# Shaping a minibinder against a Telluria lysozyme

A methionine in a loop of this Telluria group lysozyme meets both the sheet and a helix of a 66-residue minibinder. All structures and outcomes here are computed, so each change in binding is a prediction rather than a measurement.

Target sequence: MASLKRTSVTSPNAGMTMSSMARARMRATEKVMLRYYNDMGKRKGNCTWGIGFYAHKGICSEDELARMVDAASVDIEYGKRIAEAERRIKLKVRVALTQDQFDGLVSFTYNTTNVANQPVYDALNGKNFPRAAQIMSDSVYVRLKGKKKLASGLVARRAEESAPFHAVKTNAAASSKQEEVHGPN

Starting binder: SDAEFLDENGWGFEIEADDPDDLDSKATAYVYNYNTGRQEEYDFETLAEALEYLREAVEHVRELLQ

Co-folded model of the target and the binder:
Amino acid sequence: MASLKRTSVTSPNAGMTMSSMARARMRATEKVMLRYYNDMGKRKGNCTWGIGFYAHKGICSEDELARMVDAASVDIEYGKRIAEAERRIKLKVRVALTQDQFDGLVSFTYNTTNVANQPVYDALNGKNFPRAAQIMSDSVYVRLKGKKKLASGLVARRAEESAPFHAVKTNAAASSKQEEVHGPN
Amino acid sequence: SDAEFLDENGWGFEIEADDPDDLDSKATAYVYNYNTGRQEEYDFETLAEALEYLREAVEHVRELLQ
């Protein structure tokens, strides 16, 4: 039919939010700075605060570098950034996600660029959850001199984020969701 | 090493020099900030300047951790 689901209420993931447990786990992996800092080194990059929050283009002033930031302000901004990642998923992903899958995808979206995360959404929209998991778990490289180098600090994070997508098995003779009925215990 | 310290604390950092035995040769630093997701490459007229950038980045992170 031509008009199946067209509102945020009818989006398959419209009512979802990142679980408090996943939010706490992601927060624990972030290096929280209760201060302003330059994100590319002492005199390079953009002025940043908290958990990678953009303050302004160009390096911080000396006054900014001396300024402390309270934890409540960091928590508020963190929630705003999580909401942005959630909104992107709700707009881009047309298949229903479990809570664990949504949590992992929010964490991944939060920590990647739009160019890097779009292929994951495309795989999910093609109902290829194993491919989505593979793309997520392989997103552990940075570009150095045009070559990929392993960013070792991302490996555990990407494994945790992708794990809920590996558990889904596809039945070639029927809907893929039919294979989800029993746990791996 | 200085690069390992940065990596453990959220900064990926590597220097590629035209001639690693010549401090006056050109070099490029590649930097990835794990918290922001930003990647940058910075060209330096000399390897000495790139090594100074590495040393300054280590100082910066040590100050943040205090």

That methionine is the target's Met40, initially surrounded by binder residues Val31, Glu40, Tyr42 and Tyr53. The binder's second helix also lies against target Tyr37, while its sheet reaches the target stretch from Val142 to Lys145. Each design is made from, and compared with, the best design so far, and all substitutions are in the binder.

## 1. Gln39 to Ile

Changing Gln39 to Ile in the third strand gives a predicted loss. Glutamine rests against target Val142 and hydrogen-bonds to the backbone of Arg143. Isoleucine's side chain cannot form that bond, but the variant has no reliable modelled placement, so the cause is uncertain.

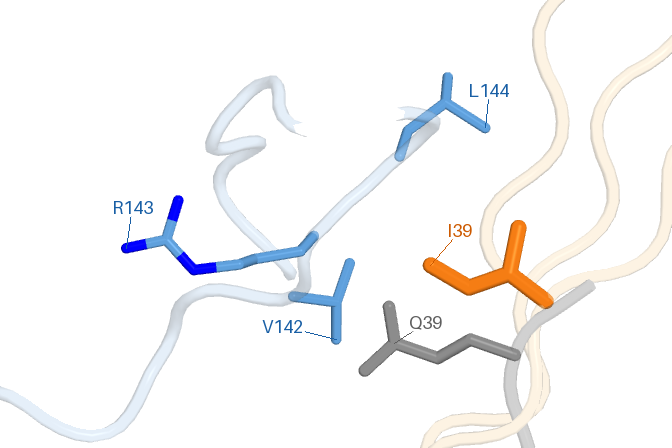
Gln39 to Ile, with the old side chain gray, the new one orange, and target Val142, Arg143 and Leu144 blue. Dashes in these pictures mark polar contacts in a single prediction; some don't hold up in repeat predictions, and the text doesn't count them.

## 2. His60 to Leu

With His60 to Leu in the second helix, predicted affinity falls. Histidine touches target Tyr37, Gly41 and Lys42 and hydrogen-bonds to the Asn38 backbone. Leucine keeps only Tyr37. A new salt bridge from binder Glu63 to target Arg35 apparently cannot replace the polar ring's fit against the loop.

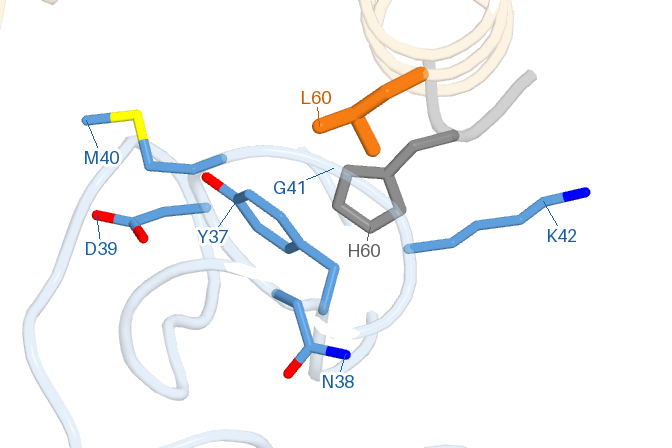
His60 to Leu beside target residues Tyr37 through Lys42.

## 3. Ala3 to Lys and Ala57 to Leu

Ala3 to Lys in the first helix and Ala57 to Leu in the second bring a large predicted gain. Neither alanine has a lasting target contact, nor does Lys3, while Leu57 just grazes target Met40 and Gly41. Leucine may fill space or steady the helix, but these contacts hardly explain the gain, and neither substitution can be credited alone. Both are carried forward.

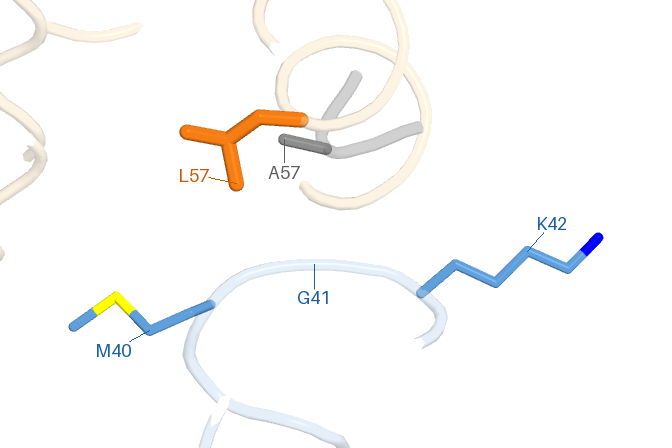
Ala57 to Leu near target Met40, Gly41 and Lys42.

## 4. Glu40 to Asp and Leu64 to Val

Glu40 to Asp in the third strand and Leu64 to Val in the second helix leave predicted affinity about the same. The shorter Asp40 nearly loses target Met40. Leu64 lies against target Met33 and Tyr37, whereas valine only brushes Met33. Binder Leu65 now meets Tyr37, perhaps compensating. Neither substitution is kept.

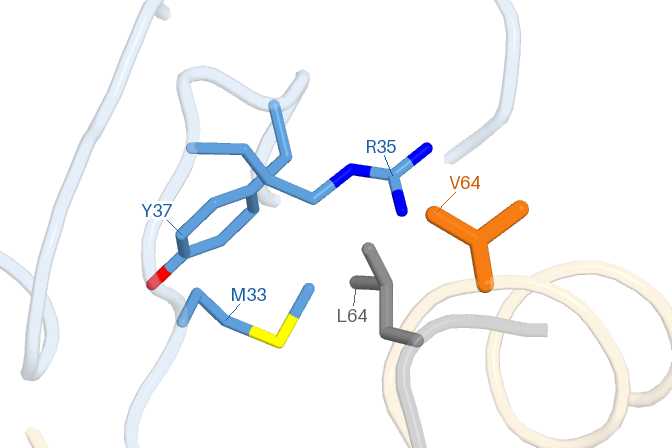
Leu64 to Val near target Met33, Arg35 and Tyr37.

## 5. Glu41 to Lys and Tyr53 to Arg

The calculation strongly disfavors Glu41 to Lys in the third strand with Tyr53 to Arg in the second helix. Glu41 skims target Lys145, while Tyr53 hydrogen-bonds to the target's Met40 backbone and leans on Lys44. Positive charges near these lysines could be repelled, but the variant cannot be placed reliably, and either substitution might be responsible.

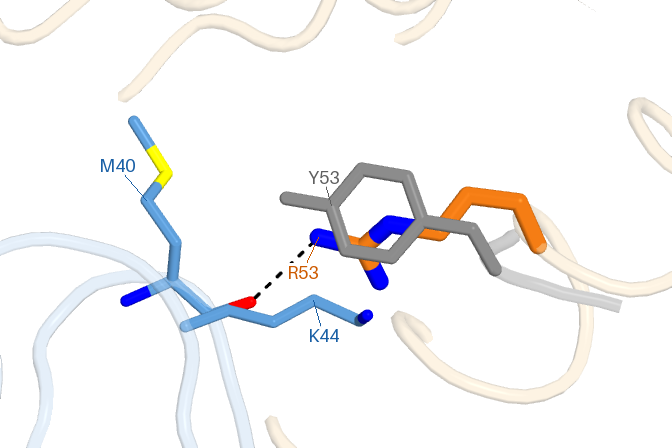
Tyr53 to Arg beside target Met40 and Lys44.

## 6. Glu16 to Asp

After Glu16 to Asp in the first strand, predicted binding is essentially unchanged. Glutamate has no persistent target contact in this comparison, and aspartate, with the same charge, only just reaches target Lys145. Glu16 stays.

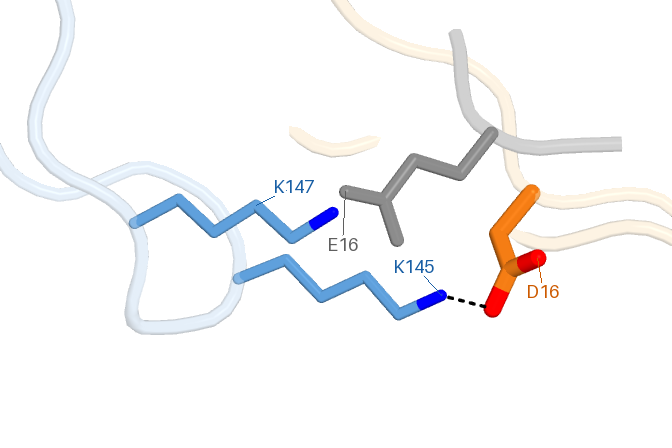
Glu16 to Asp near target Lys145 and Lys147.

## 7. Tyr34 to Ile

The modelled interface improves with Tyr34 to Ile, in the loop between the second and third strands. Both residues hydrogen-bond through their backbone to target Asn111 and touch Gly153 and Leu154, but isoleucine gives up Ala151. A compact hydrophobic side chain may sit more comfortably against this target helix, although no new contact explains the gain. Ile34 joins the best design so far.

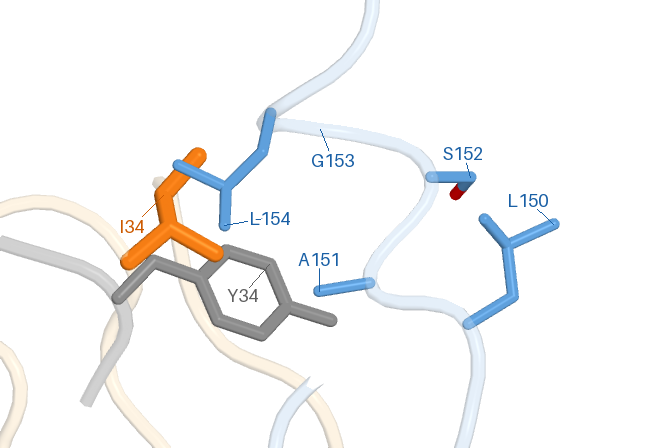
Tyr34 to Ile beside target residues Leu150 through Leu154.

## 8. Tyr30 to Gln and Ile34 to Phe

A design combining Tyr30 to Gln in the second strand with Ile34 to Phe is predicted to bind more weakly. Gln30 keeps target Leu144 but trades Lys145 for a hydrogen bond to the Arg143 backbone, and binder Tyr32 loses Leu144. Phe34 keeps isoleucine's contacts and regains target Ala151, mirroring the earlier tyrosine. An aromatic ring may suit this spot less well, though the substitution is not isolated.

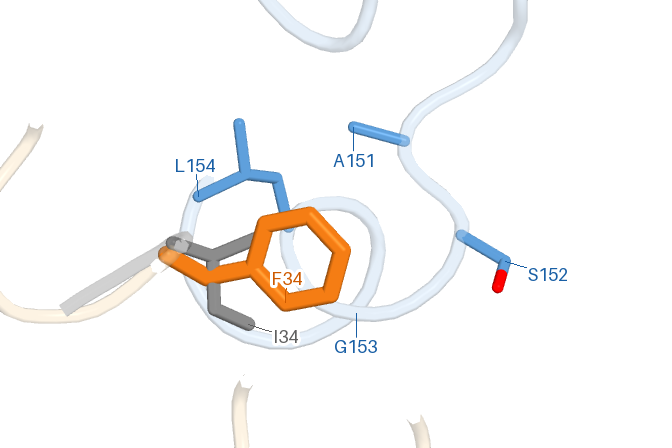
Ile34 to Phe beside target residues Ala151 through Leu154.

## 9. His60 to Glu

Substituting His60 to Glu lowers predicted affinity. Glutamate retains target Gly41 but loses Lys42 and the hydrogen bond to the Asn38 backbone, while binder Leu64 leaves target Tyr37. Like leucine, a charged glutamate side chain cannot donate a hydrogen bond, which may be what this site needs.

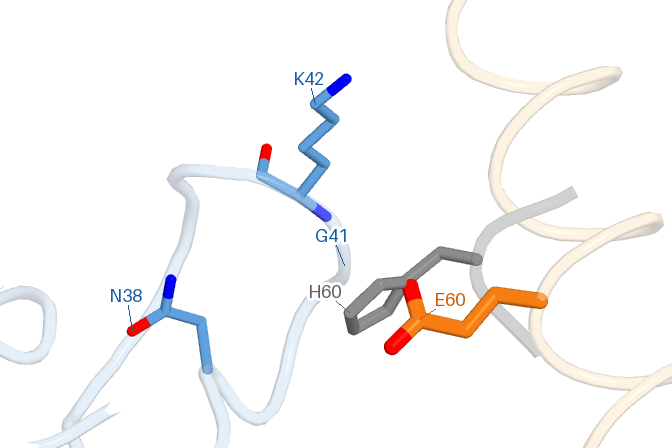
His60 to Glu near target Asn38, Gly41 and Lys42.

## 10. Tyr42 to Asn

With Tyr42 to Asn in the third strand, the modelled interface deteriorates. The tyrosine lies against target Met40 and Lys44, whereas asparagine finds no stable partner there. Binder Tyr32 also loses target Leu144. A small amide probably cannot cover methionine and the hydrocarbon part of lysine as a broad ring does.

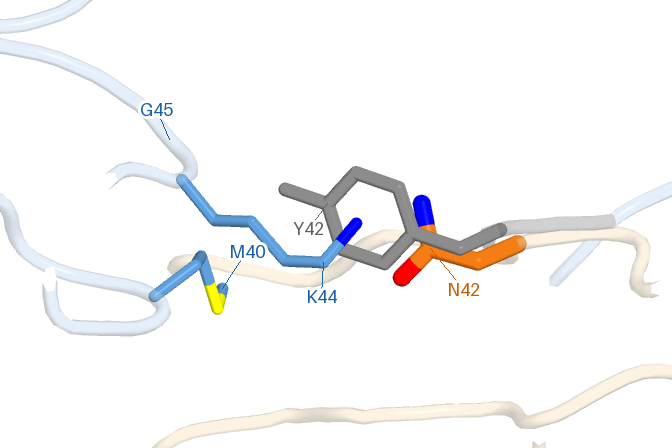
Tyr42 to Asn near target Met40, Lys44 and Gly45.

## 11. His60 to Asp

His60 to Asp produces a large predicted loss. Aspartate touches target Lys42 and hydrogen-bonds to its backbone, but abandons Asn38 and Gly41. Binder Trp11 shifts from target Met40 to Met33, Tyr37 and the Asp39 backbone, while binder Arg38 and Tyr32 lose target Met40 and Leu144, respectively. This wider rearrangement may explain the size of the loss.

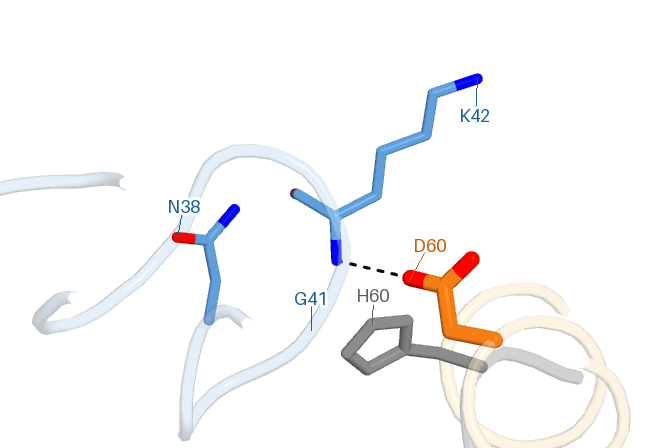
His60 to Asp near target Asn38, Gly41 and Lys42.

## 12. Gln39 to Ala and Leu64 to Glu

Predicted affinity falls steeply with Gln39 to Ala and Leu64 to Glu. Ala39 touches target Val142 and Leu144 but lacks the hydrogen bond to Arg143. Glu64 keeps target Met33, loses Tyr37 and forms a backbone hydrogen bond to Lys31. Farther away, binder Ile34 gains target Ala151 but loses Asn111 and Leu154. A charge on the hydrophobic patch may be costly, though either substitution could contribute.

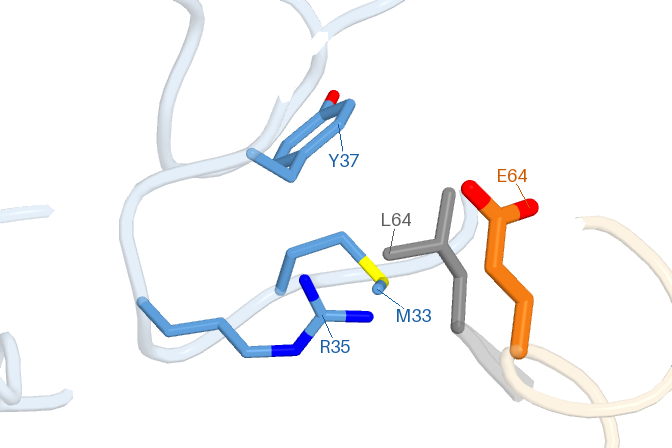
Leu64 to Glu near target Met33, Arg35 and Tyr37.

## 13. Arg38 to Lys and Leu64 to Phe

Arg38 to Lys in the third strand, paired with Leu64 to Phe, is disfavored by the calculation. Lysine preserves the salt bridge to target Asp39 and the Met40 contact, and phenylalanine adds target Lys31 to leucine's partners. Salt bridges also appear at target Lys149 and Arg35. However, binder Asn35, His60 and Leu65 lose interactions with target Glu30, Lys42 and Lys31, respectively. These mixed changes offer no clear cause.

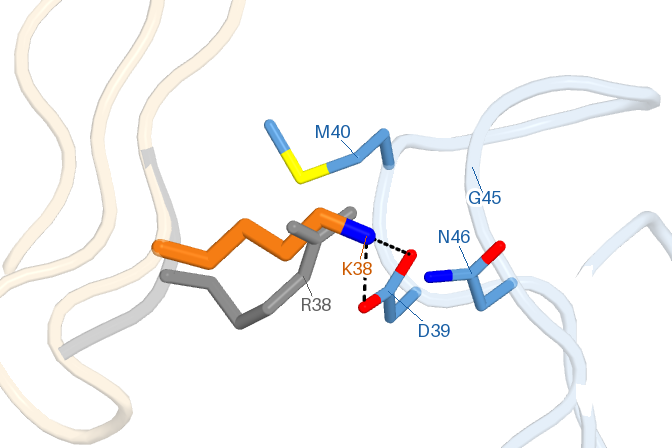
Arg38 to Lys near target Asp39, Met40, Gly45 and Asn46.

## 14. Asn35 to His and Leu64 to Glu

The modelled interface deteriorates sharply when the loop substitution Asn35 to His accompanies Leu64 to Glu. His35 keeps the backbone hydrogen bond to target Asn111 but loses Glu30 and the bond to the Thr29 backbone. Glu64 touches target Lys31 and Met33 but again misses Tyr37, and binder His60 and Leu65 lose interactions too. The repeat casts suspicion on Glu64 without isolating it.

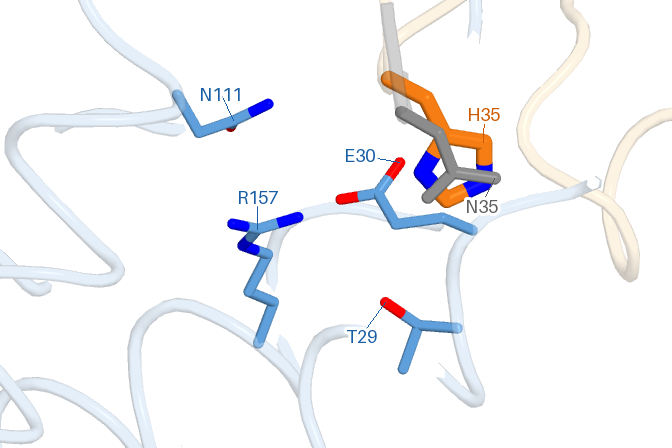
Asn35 to His among target Thr29, Glu30, Asn111 and Arg157.

## 15. Arg38 to Met

With Arg38 to Met, the design is predicted to bind more weakly. Methionine touches target Asp39 and Tyr54 but gives up Met40 and the salt bridge to Asp39. Elsewhere, binder Glu14 pairs with target Lys149, and binder His60 loses target Lys42. The missing positive charge is a plausible cause.

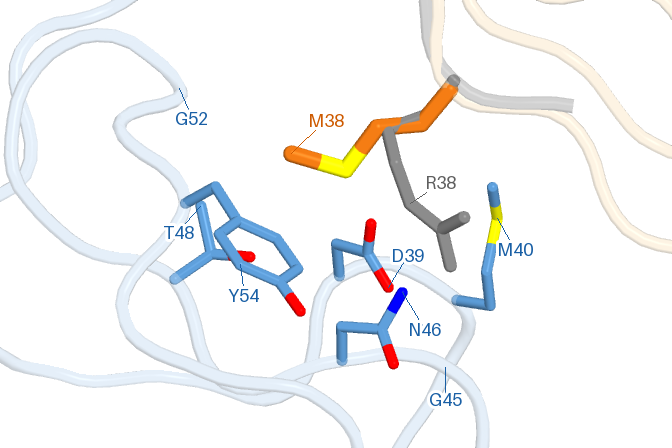
Arg38 to Met near target Asp39, Met40, Gly52 and Tyr54.

## 16. Tyr30 to Gln and Gln39 to Asn

Predicted affinity holds about level with Tyr30 to Gln and Gln39 to Asn. Both new residues touch target Leu144, while position 30 loses target Lys145 and position 39 its hydrogen bond to Arg143. A new salt bridge from binder Glu41 to Lys145 may compensate. Neither substitution is kept.

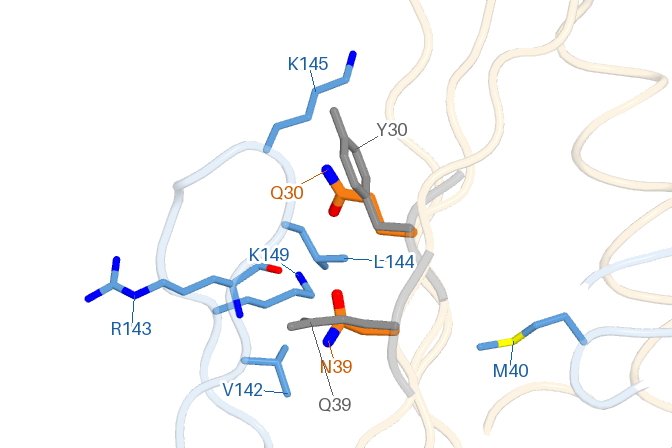
Gln39 to Asn and Tyr30 to Gln near target Val142, Arg143, Leu144 and Lys145.

## What the target wants

The best overall is design 7, carrying Ala3 to Lys, Ala57 to Leu and Tyr34 to Ile. Its interface is modelled with confidence, and it is predicted to bind far more tightly than the start.

Final binder: SDKEFLDENGWGFEIEADDPDDLDSKATAYVYNINTGRQEEYDFETLAEALEYLRELVEHVRELLQ

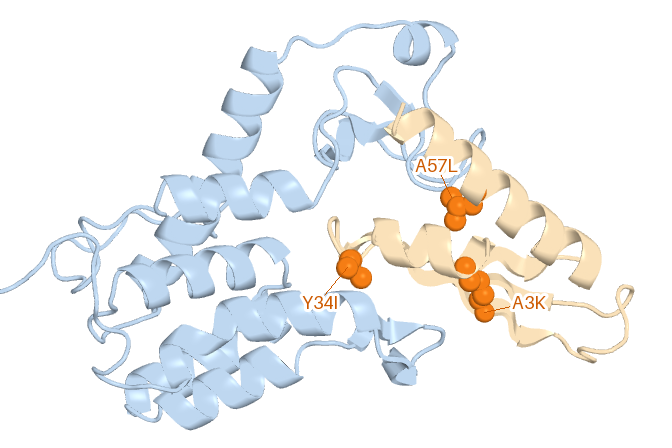
The final complex, with the target pale blue, the binder pale orange and side chains that differ from the start as orange spheres.

Around the target's Met40 loop, the predictions favor a broad aromatic side chain at binder position 42, a positive arginine at 38 facing target Asp39, and histidine at 60 bonding to the target's Asn38 backbone. They also favor Leu57 with Lys3, and keeping Tyr53 with Glu41, though each was tested only as a pair.

Elsewhere they favor compact, hydrophobic Ile34 against target Gly153 and Leu154, and an aliphatic residue at 64 beside target Met33 and Tyr37. Amides at binder positions 35 and 39 appear suitable, on less direct evidence.

The calculation disfavors leucine or an acid at 60, asparagine at 42, methionine at 38 and isoleucine at 39. Glutamate at 64, and added positive charge facing target Lys44 and Lys145, are probably also best avoided.